# A helical minibinder for a Sphingomonadaceae HEPN domain

The binder covers a mostly helical surface of a HEPN domain-containing protein from Sphingomonadaceae, formed by the first and last helices of the target sequence. Small and hydrophobic side chains fill the middle, with charged ones around the rim. All structures and outcomes here are computed, so real binding may differ.

Target: MHQAAETAYTCYLLVRSQYVPRSHNLKFLRSLAEDREPRLVEAWPRATKLDRRRFELTKRAYVEARYSAAYVIDNDDLQAIRAAVTSLRDMVATVSREWLEGLRQKAEL

Starting binder: MSELKKAKKAWNRAYKRLERRFERMIELLGEDEEDFDDEFFAQKFFKKYAKSARRLLRIKRKIKKLKKKKKKKQ

The two are predicted to dock like this:
């Protein structure tokens, strides 16, 4: 799940800015992408404590799932995180297509 | 065919390639593979996308120069 979310943010940044950040920090990547496309906030909202906790669990998975036996994600959290990652991927696809279509329309002018 | 028309046709072909490479990246984002080396695979596809994007921009700049040259001679 962390790799999917990381890759999704990186894909958007590549399409929008033609650069791939060298960071695996999910929070950093999210902030870069959301600064450029605010609609990405809707894929992984920050309004509730539960939303922020689930994002933090995903961020920690990159490190803790490999090295910590105490790292535990219950089934409800896992399903919600999968849904958020799916929503993020879909939003990335939408906003990236709009950007590419904009490039085509500018070339027509 | 004029040089400007050739460049516009080349731009259209390059755009279609870029769009296909974009859609490939989106398709791969949907894959949920446990043992998959995402970093290696993403680097490969990100690199191909970036090359196509640079080609598209290069052709766009060529078209812009050709339009200025044509306007200057009028």
């Amino acid at each position: 799940m962390h790799q999917a979310a990381e890759t999704a943010y990186t894909c958007y940044l590549l399409v929008r800015s033609q650069y791939v950040p060298r960071s695996h920090n999910l929070k950093f990547l999210r902030s870069l992408a959301e600064d450029r496309e605010p609609r990405l906030v809707e894929a992984w909202p920050r309004a509730t404590k539960l939303d922020r906790r689930r994002f933090e669990l995903t961020k920690r998975a990159y490190v803790e799932a490999r090295y910590s036996a105490a790292y535990v994600i219950d089934n409800d959290d896992l399903q919600a995180i999968r849904a958020a990652v799916t929503s993020l991927r879909d939003m990335v696809a939408t906003v990236s297509r709009e950007w590419l279509e904009g490039l085509r329309q500018k070339a027509e002018l | 065919m004029s040089e400007l028309k050739k460049a516009k046709k080349a731009w259209n072909r390059a755009y279609k390639r870029l769009e296909r490479r974009f859609e490939r990246m989106i398709e791969l984002l949907g894959e949920d593979e446990e043992d998959f080396d995402d970093e290696f695979f993403a680097q490969k596809f990100f690199k191909k996308y970036a090359k196509s994007a640079r080609r598209l921009l290069r052709i766009k700049r060529k078209i812009k120069k050709l339009k200025k040259k044509k306007k200057k001679k009028q």

The binder has two helices joined by a loop. Each mutant is made from, and compared with, the running best, initially the starting design.

## The polar rim

With Asp32Glu and Asp38Met, computed binding is essentially unchanged. Loop position 32 gives up a marginal contact with target Arg82, while position 38 in helix 2 trades packing on target Gln3 for Thr7. The starting design stays.

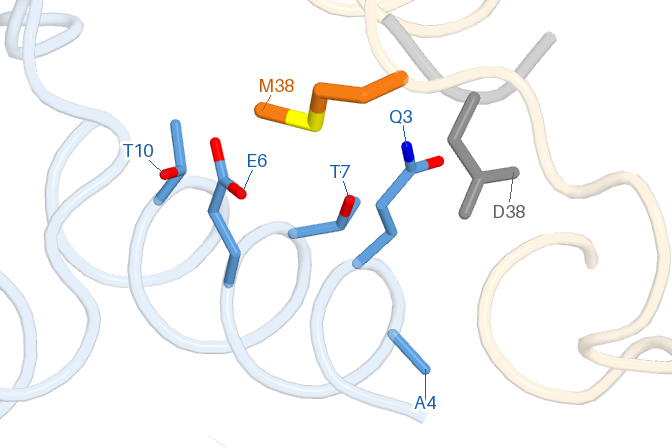
Asp38Met near target Gln3 and Thr7, with the old side chain gray, the new one orange and target residues blue. In every panel, a dashed line is a polar contact in that particular model; only those that persist from model to model count as bonds in the text.

The Glu23Gln and Ala50Asn mutant is predicted to bind worse. In helix 1, the salt bridge from position 23 to target Arg97 becomes a hydrogen bond. In helix 2, Asn50 grazes target Gln18 and Val20 as well as Leu14, which alanine already brushed. Either the lost charge or the new polar group could be responsible, and neither is kept.

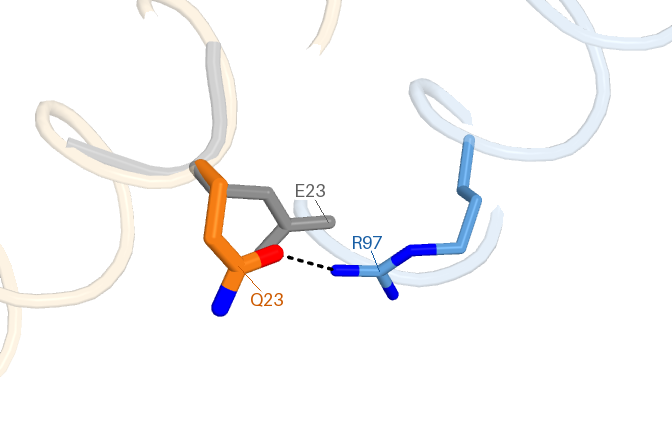
Glu23Gln beside target Arg97.

## Helix 1 and the peripheral positions

Met25Tyr with Ile26Val is expected to reduce affinity sharply. The original helix 1 residues rest on target Cys11 and Ala93, respectively, whereas the mutant has no reliable docked arrangement. Tyrosine may crowd the cysteine, or valine may fall short of the alanine. Both are discarded.

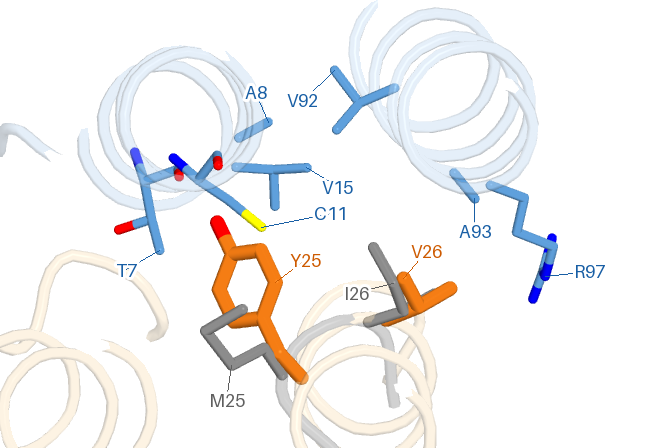
Met25Tyr and Ile26Val laid onto the earlier pose, with target Cys11 and Ala93.

Leu18Tyr with Phe22Leu is predicted to be neutral. Leu22 keeps target Ser96 and Leu100 but loses phenylalanine's contacts with Val15 and Arg97. Where Leu18 only skimmed target Leu100, Tyr18 packs against Leu100 and Leu103 and hydrogen bonds to Trp99. The binder shifts, gaining and losing contacts elsewhere. The added ring may compensate for the removed one, but the pair is not adopted.

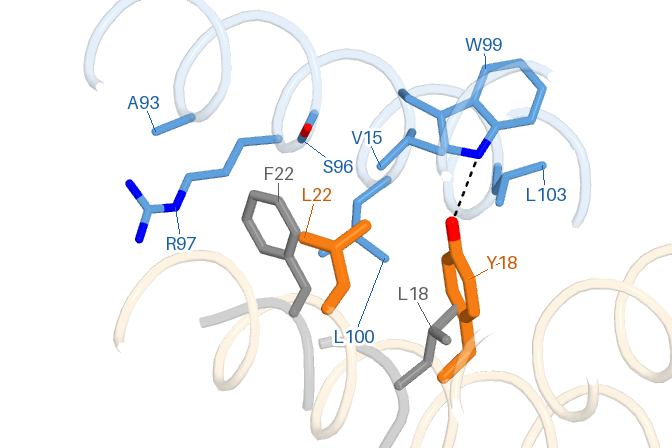
Phe22Leu and Leu18Tyr among target Val15, Ser96, Trp99, Leu100 and Leu103.

Gly30Ala and Lys67His leave predicted affinity about level and are set aside. Faint contacts with target Arg89 and Leu109, respectively, disappear, as does the packing of binder Leu29 on Arg89 and binder Asp38 on Gln3. These contacts apparently contribute little here.

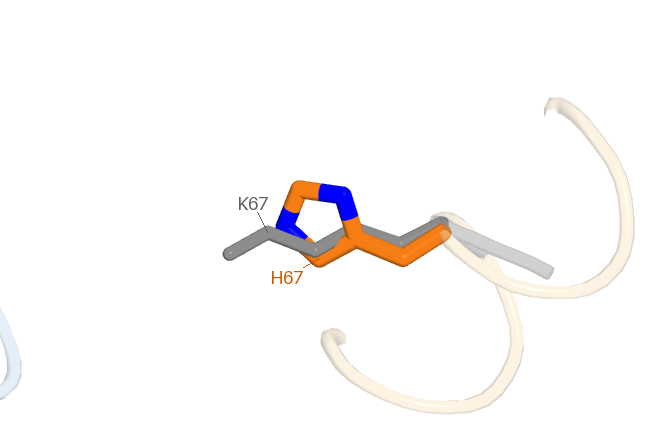
Lys67His with the old binder laid onto the new pose and no target residue close enough to draw.

For Phe22His with Asp32Arg, computed binding drops steeply. The mutant cannot be placed with confidence, and the running best stands. Phe22 normally spans target Val15, Ser96, Arg97 and Leu100, a largely nonpolar site that probably suits histidine poorly. Arginine at 32 could also be repelled by nearby target Arg82.

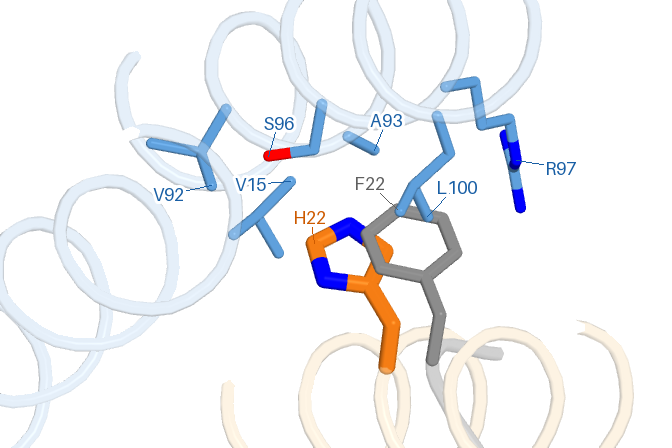
Phe22His with target Val15, Ser96, Arg97 and Leu100.

## Aromatic contacts on both helices

Glu39Asn with Tyr49Trp is predicted to be strongly deleterious and is dropped. No dependable pose remains. In helix 2, Glu39 only brushes target His24, while Tyr49 lies against Leu14 and Val15, so a poor fit of the larger indole is the likelier cause.

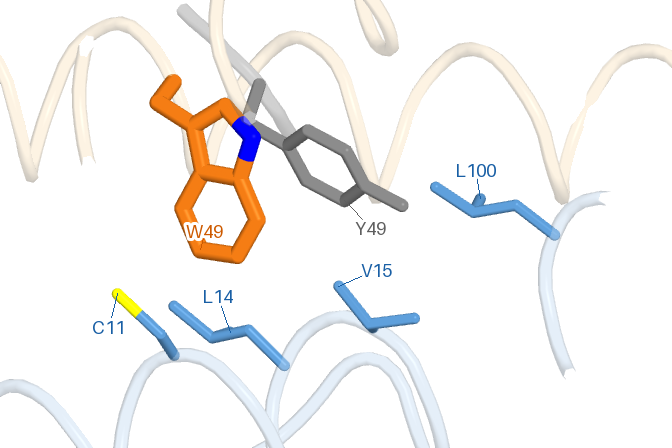
Tyr49Trp near target Leu14 and Val15.

The Tyr15Phe and Glu23Asn mutant is predicted to bind about as well as the running best, which it does not replace. In helix 1, Phe15 still packs on target Leu100 and Arg104, without tyrosine's hydrogen bond to the Leu100 backbone. Asn23 swaps the Arg97 salt bridge for a hydrogen bond. The bridge thus seems dispensable, casting some suspicion on Ala50Asn in the earlier Glu23Gln mutant.

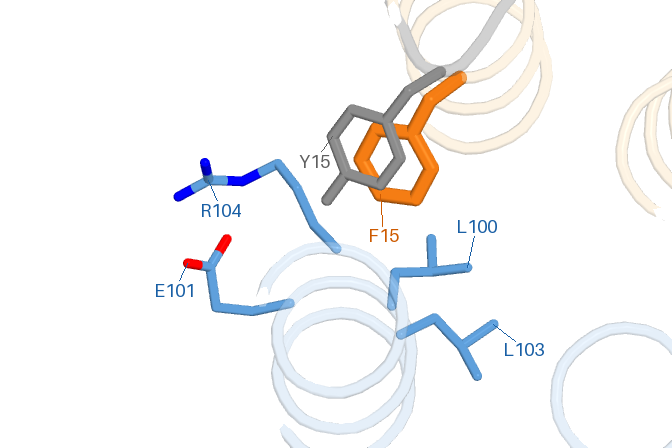
Tyr15Phe beside target Leu100 and Arg104.

Glu23Pro with Tyr49Ile is predicted to impair binding severely, leaving the docking uncertain. Proline cannot pair with target Arg97 and may distort helix 1, while isoleucine may not cover target Leu14 and Val15 as the ring does. Neither is retained.

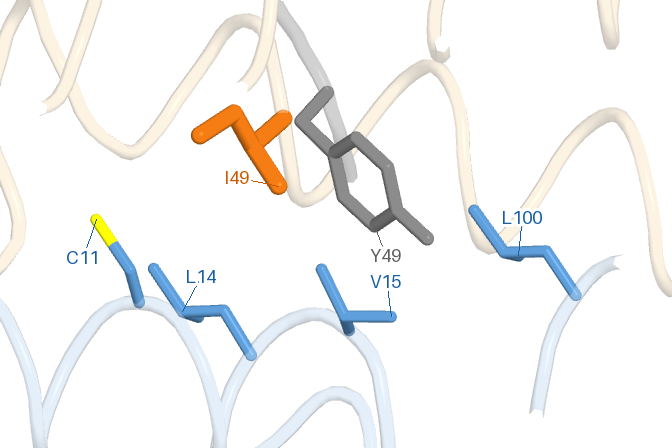
Tyr49Ile with target Leu14 and Val15.

## Around the connecting loop

Leu28Trp with Phe36Glu is expected to enhance affinity. Leu28, late in helix 1, has no stable contact, but tryptophan reaches target Thr7. Loop position 36 only grazes target Gln3 before and after. The added packing is a plausible explanation, though glutamate may also suit the loop better. This mutant becomes the running best.

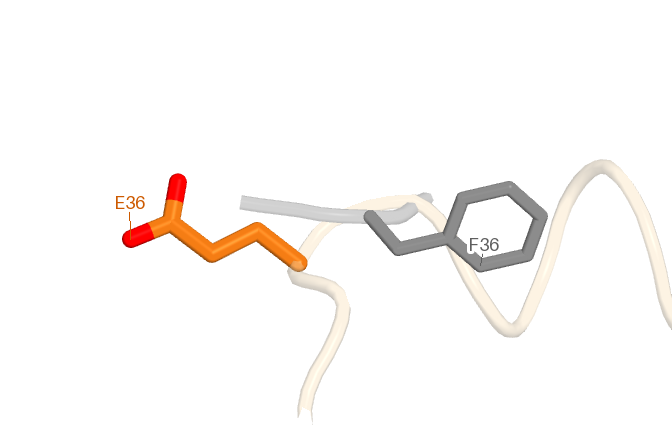
Phe36Glu, with no target residue near enough to be drawn.

With Tyr15Val and Asp35Thr, computed binding goes down sharply. The complex is no longer reliably modelled, and both are rejected. Loop residue Asp35 hardly meets target Gln3, so the likelier loss is the ring over target Leu100 and Arg104, which phenylalanine preserves and valine cannot.

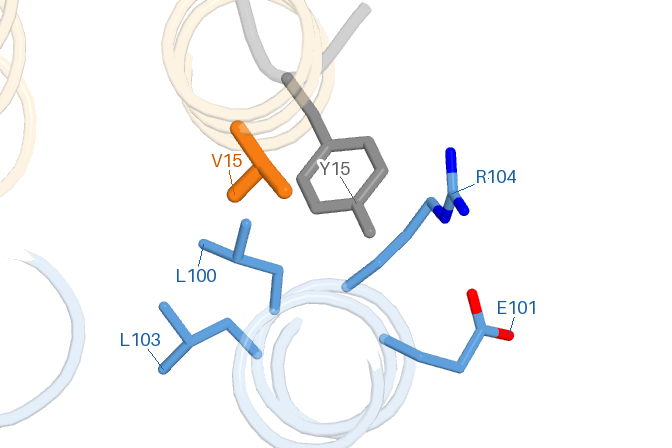
Tyr15Val near target Leu100 and Arg104.

Tyr15Phe with Asp32Gly is predicted to make little difference and is not carried forward. The ring again keeps its packing without the hydrogen bond, and position 32 remains in slight contact with target Arg89. Binder Glu19 approaches the like-charged target Glu101 and binder Leu29 loses target Cys11, at no evident net cost.

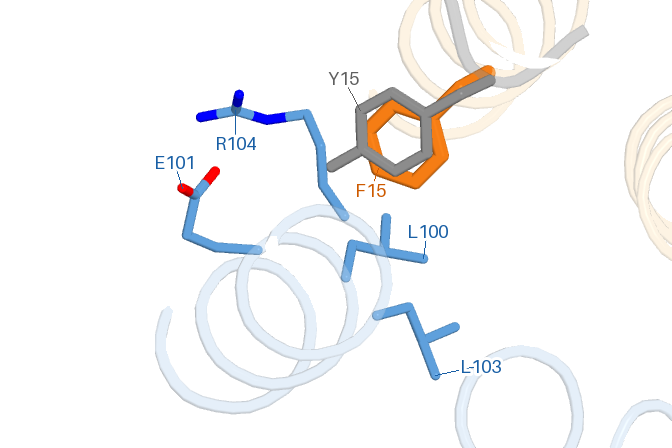
Tyr15Phe against target Leu100 and Arg104.

## The central patch and its edges

The Phe22Trp and Glu23Tyr mutant is predicted to bind far worse and is discarded. It has no convincing pose. Tryptophan may overfill the site between target Val15 and Leu100, while tyrosine replaces the charged partner of target Arg97 with more bulk.

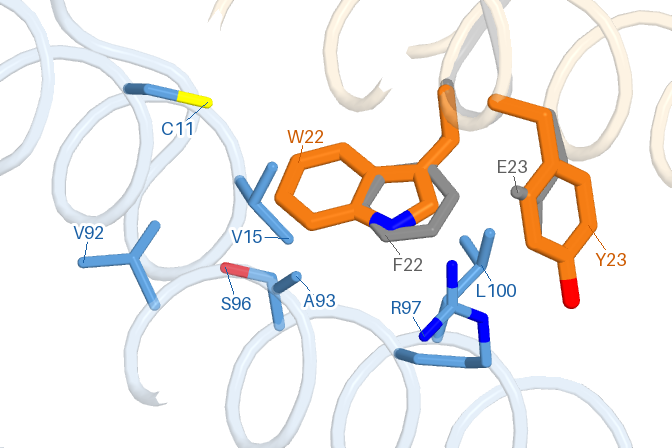
Phe22Trp and Glu23Tyr laid onto the earlier pose, with target Val15, Arg97 and Leu100.

Met25Ile with Glu36Lys is expected to reduce affinity. Isoleucine still packs on target Cys11, but position 36, previously just skimming target Gln3, now brings a positive charge close to Arg89. Repulsion may outweigh the contacts gained with target Val15, Gln18 and Leu103, although isoleucine's branching could also matter. The running best is unchanged.

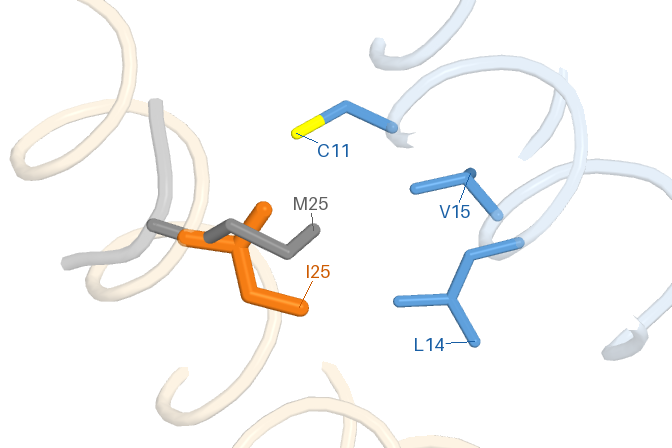
Met25Ile with target Cys11, Leu14 and Val15.

Phe22Asp with Phe46Gln is predicted to be highly deleterious, and no trustworthy complex emerges. Phe46 in helix 2 normally covers target Thr10, Cys11, Leu14 and Val20. Replacing this ring and Phe22 with polar groups probably strips much of the hydrophobic core from the interface. Both phenylalanines stay.

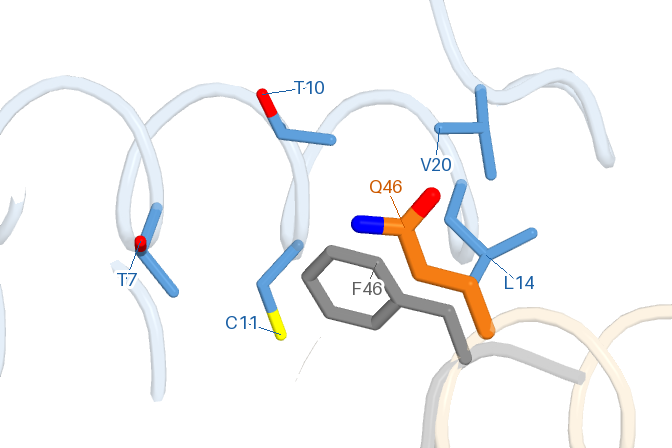
Phe46Gln laid onto the earlier pose, with target Thr10, Cys11, Leu14 and Val20.

Phe22Val with Leu29Ala is predicted to impair binding greatly. Leu29, near the end of helix 1, fits among target Thr7, Ala8, Cys11 and Arg89, with a backbone hydrogen bond to Arg89. Shrinking it and Phe22 likely leaves gaps at both sites. The mutant has no settled pose and is dropped.

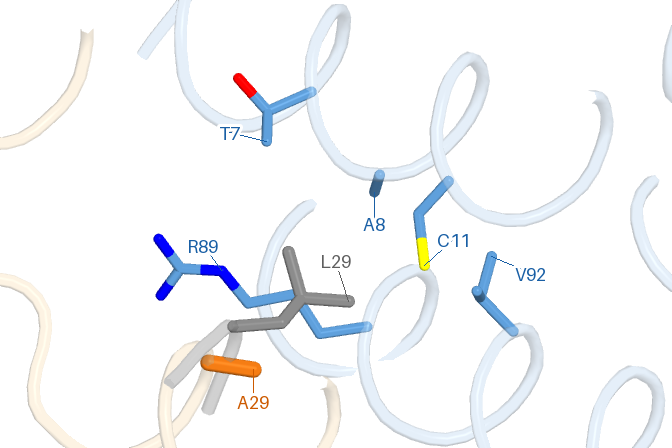
Leu29Ala laid onto the earlier pose, with target Thr7, Ala8, Cys11 and Arg89.

With Gly30Lys and Ala42Lys, computed binding goes up. Gly30 makes no lasting contact, whereas Lys30 packs along target Arg89 and Asp90 and forms a salt bridge with Asp90. In helix 2, Ala42 only grazes target Thr7, but Lys42 packs on it and pairs with Glu6. Each lysine reaches an acid on the rim, so either or both may account for the gain. Both are kept.

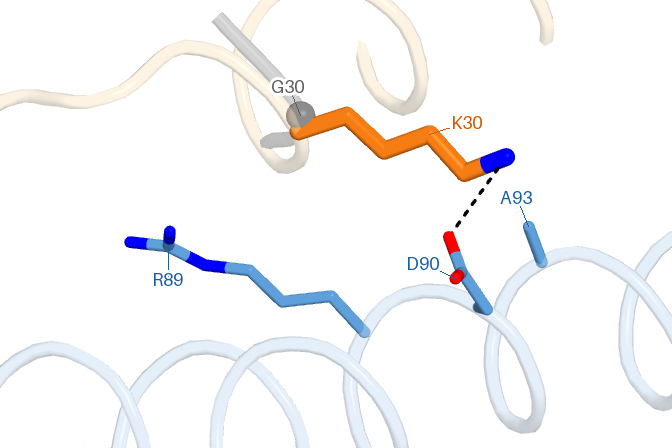
Gly30Lys beside target Arg89 and Asp90.

## What this surface favors

The best design overall carries Leu28Trp, Gly30Lys, Phe36Glu and Ala42Lys. It is predicted to bind far better than the starting design, with a confidently modelled interface.

Final binder: MSELKKAKKAWNRAYKRLERRFERMIEWLKEDEEDEDDEFFKQKFFKKYAKSARRLLRIKRKIKKLKKKKKKKQ

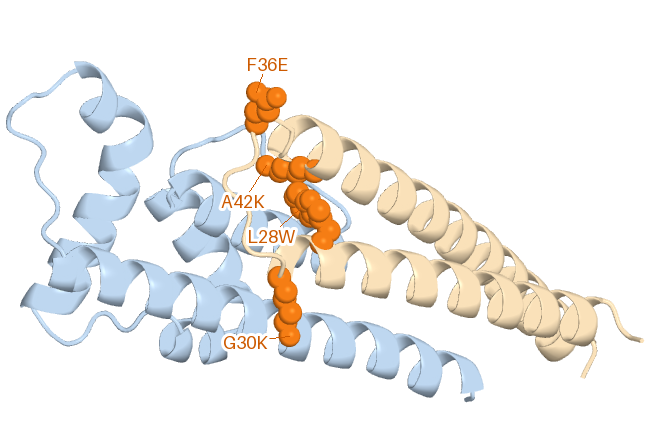
The whole final complex, with the target pale blue, the binder pale orange and the changed side chains as orange spheres.

The predictions favor a hydrophobic center, though paired substitutions make each position's role an inference. Binder Phe22 spans target Val15 and Leu100, Phe46 and Tyr49 flank target Leu14, and Met25, Ile26 and Leu29 cover the small residues around target Cys11 and Ala93. Binder position 15 appears to need a ring, with or without a hydroxyl, next to where Trp11 meets target Arg104 and Ala107.

At the rim, the predictions favor tryptophan at 28 over target Thr7, lysines at 30 and 42 facing target Asp90 and Glu6, and glutamate at 36. Position 23 can meet target Arg97 with glutamate or asparagine.

They disfavor polar, much smaller or bulkier replacements in the center, proline within helix 1, and positive loop residues near the target's arginines. Leucine at 22 is tolerated alongside Tyr18, but phenylalanine remains the best-supported choice.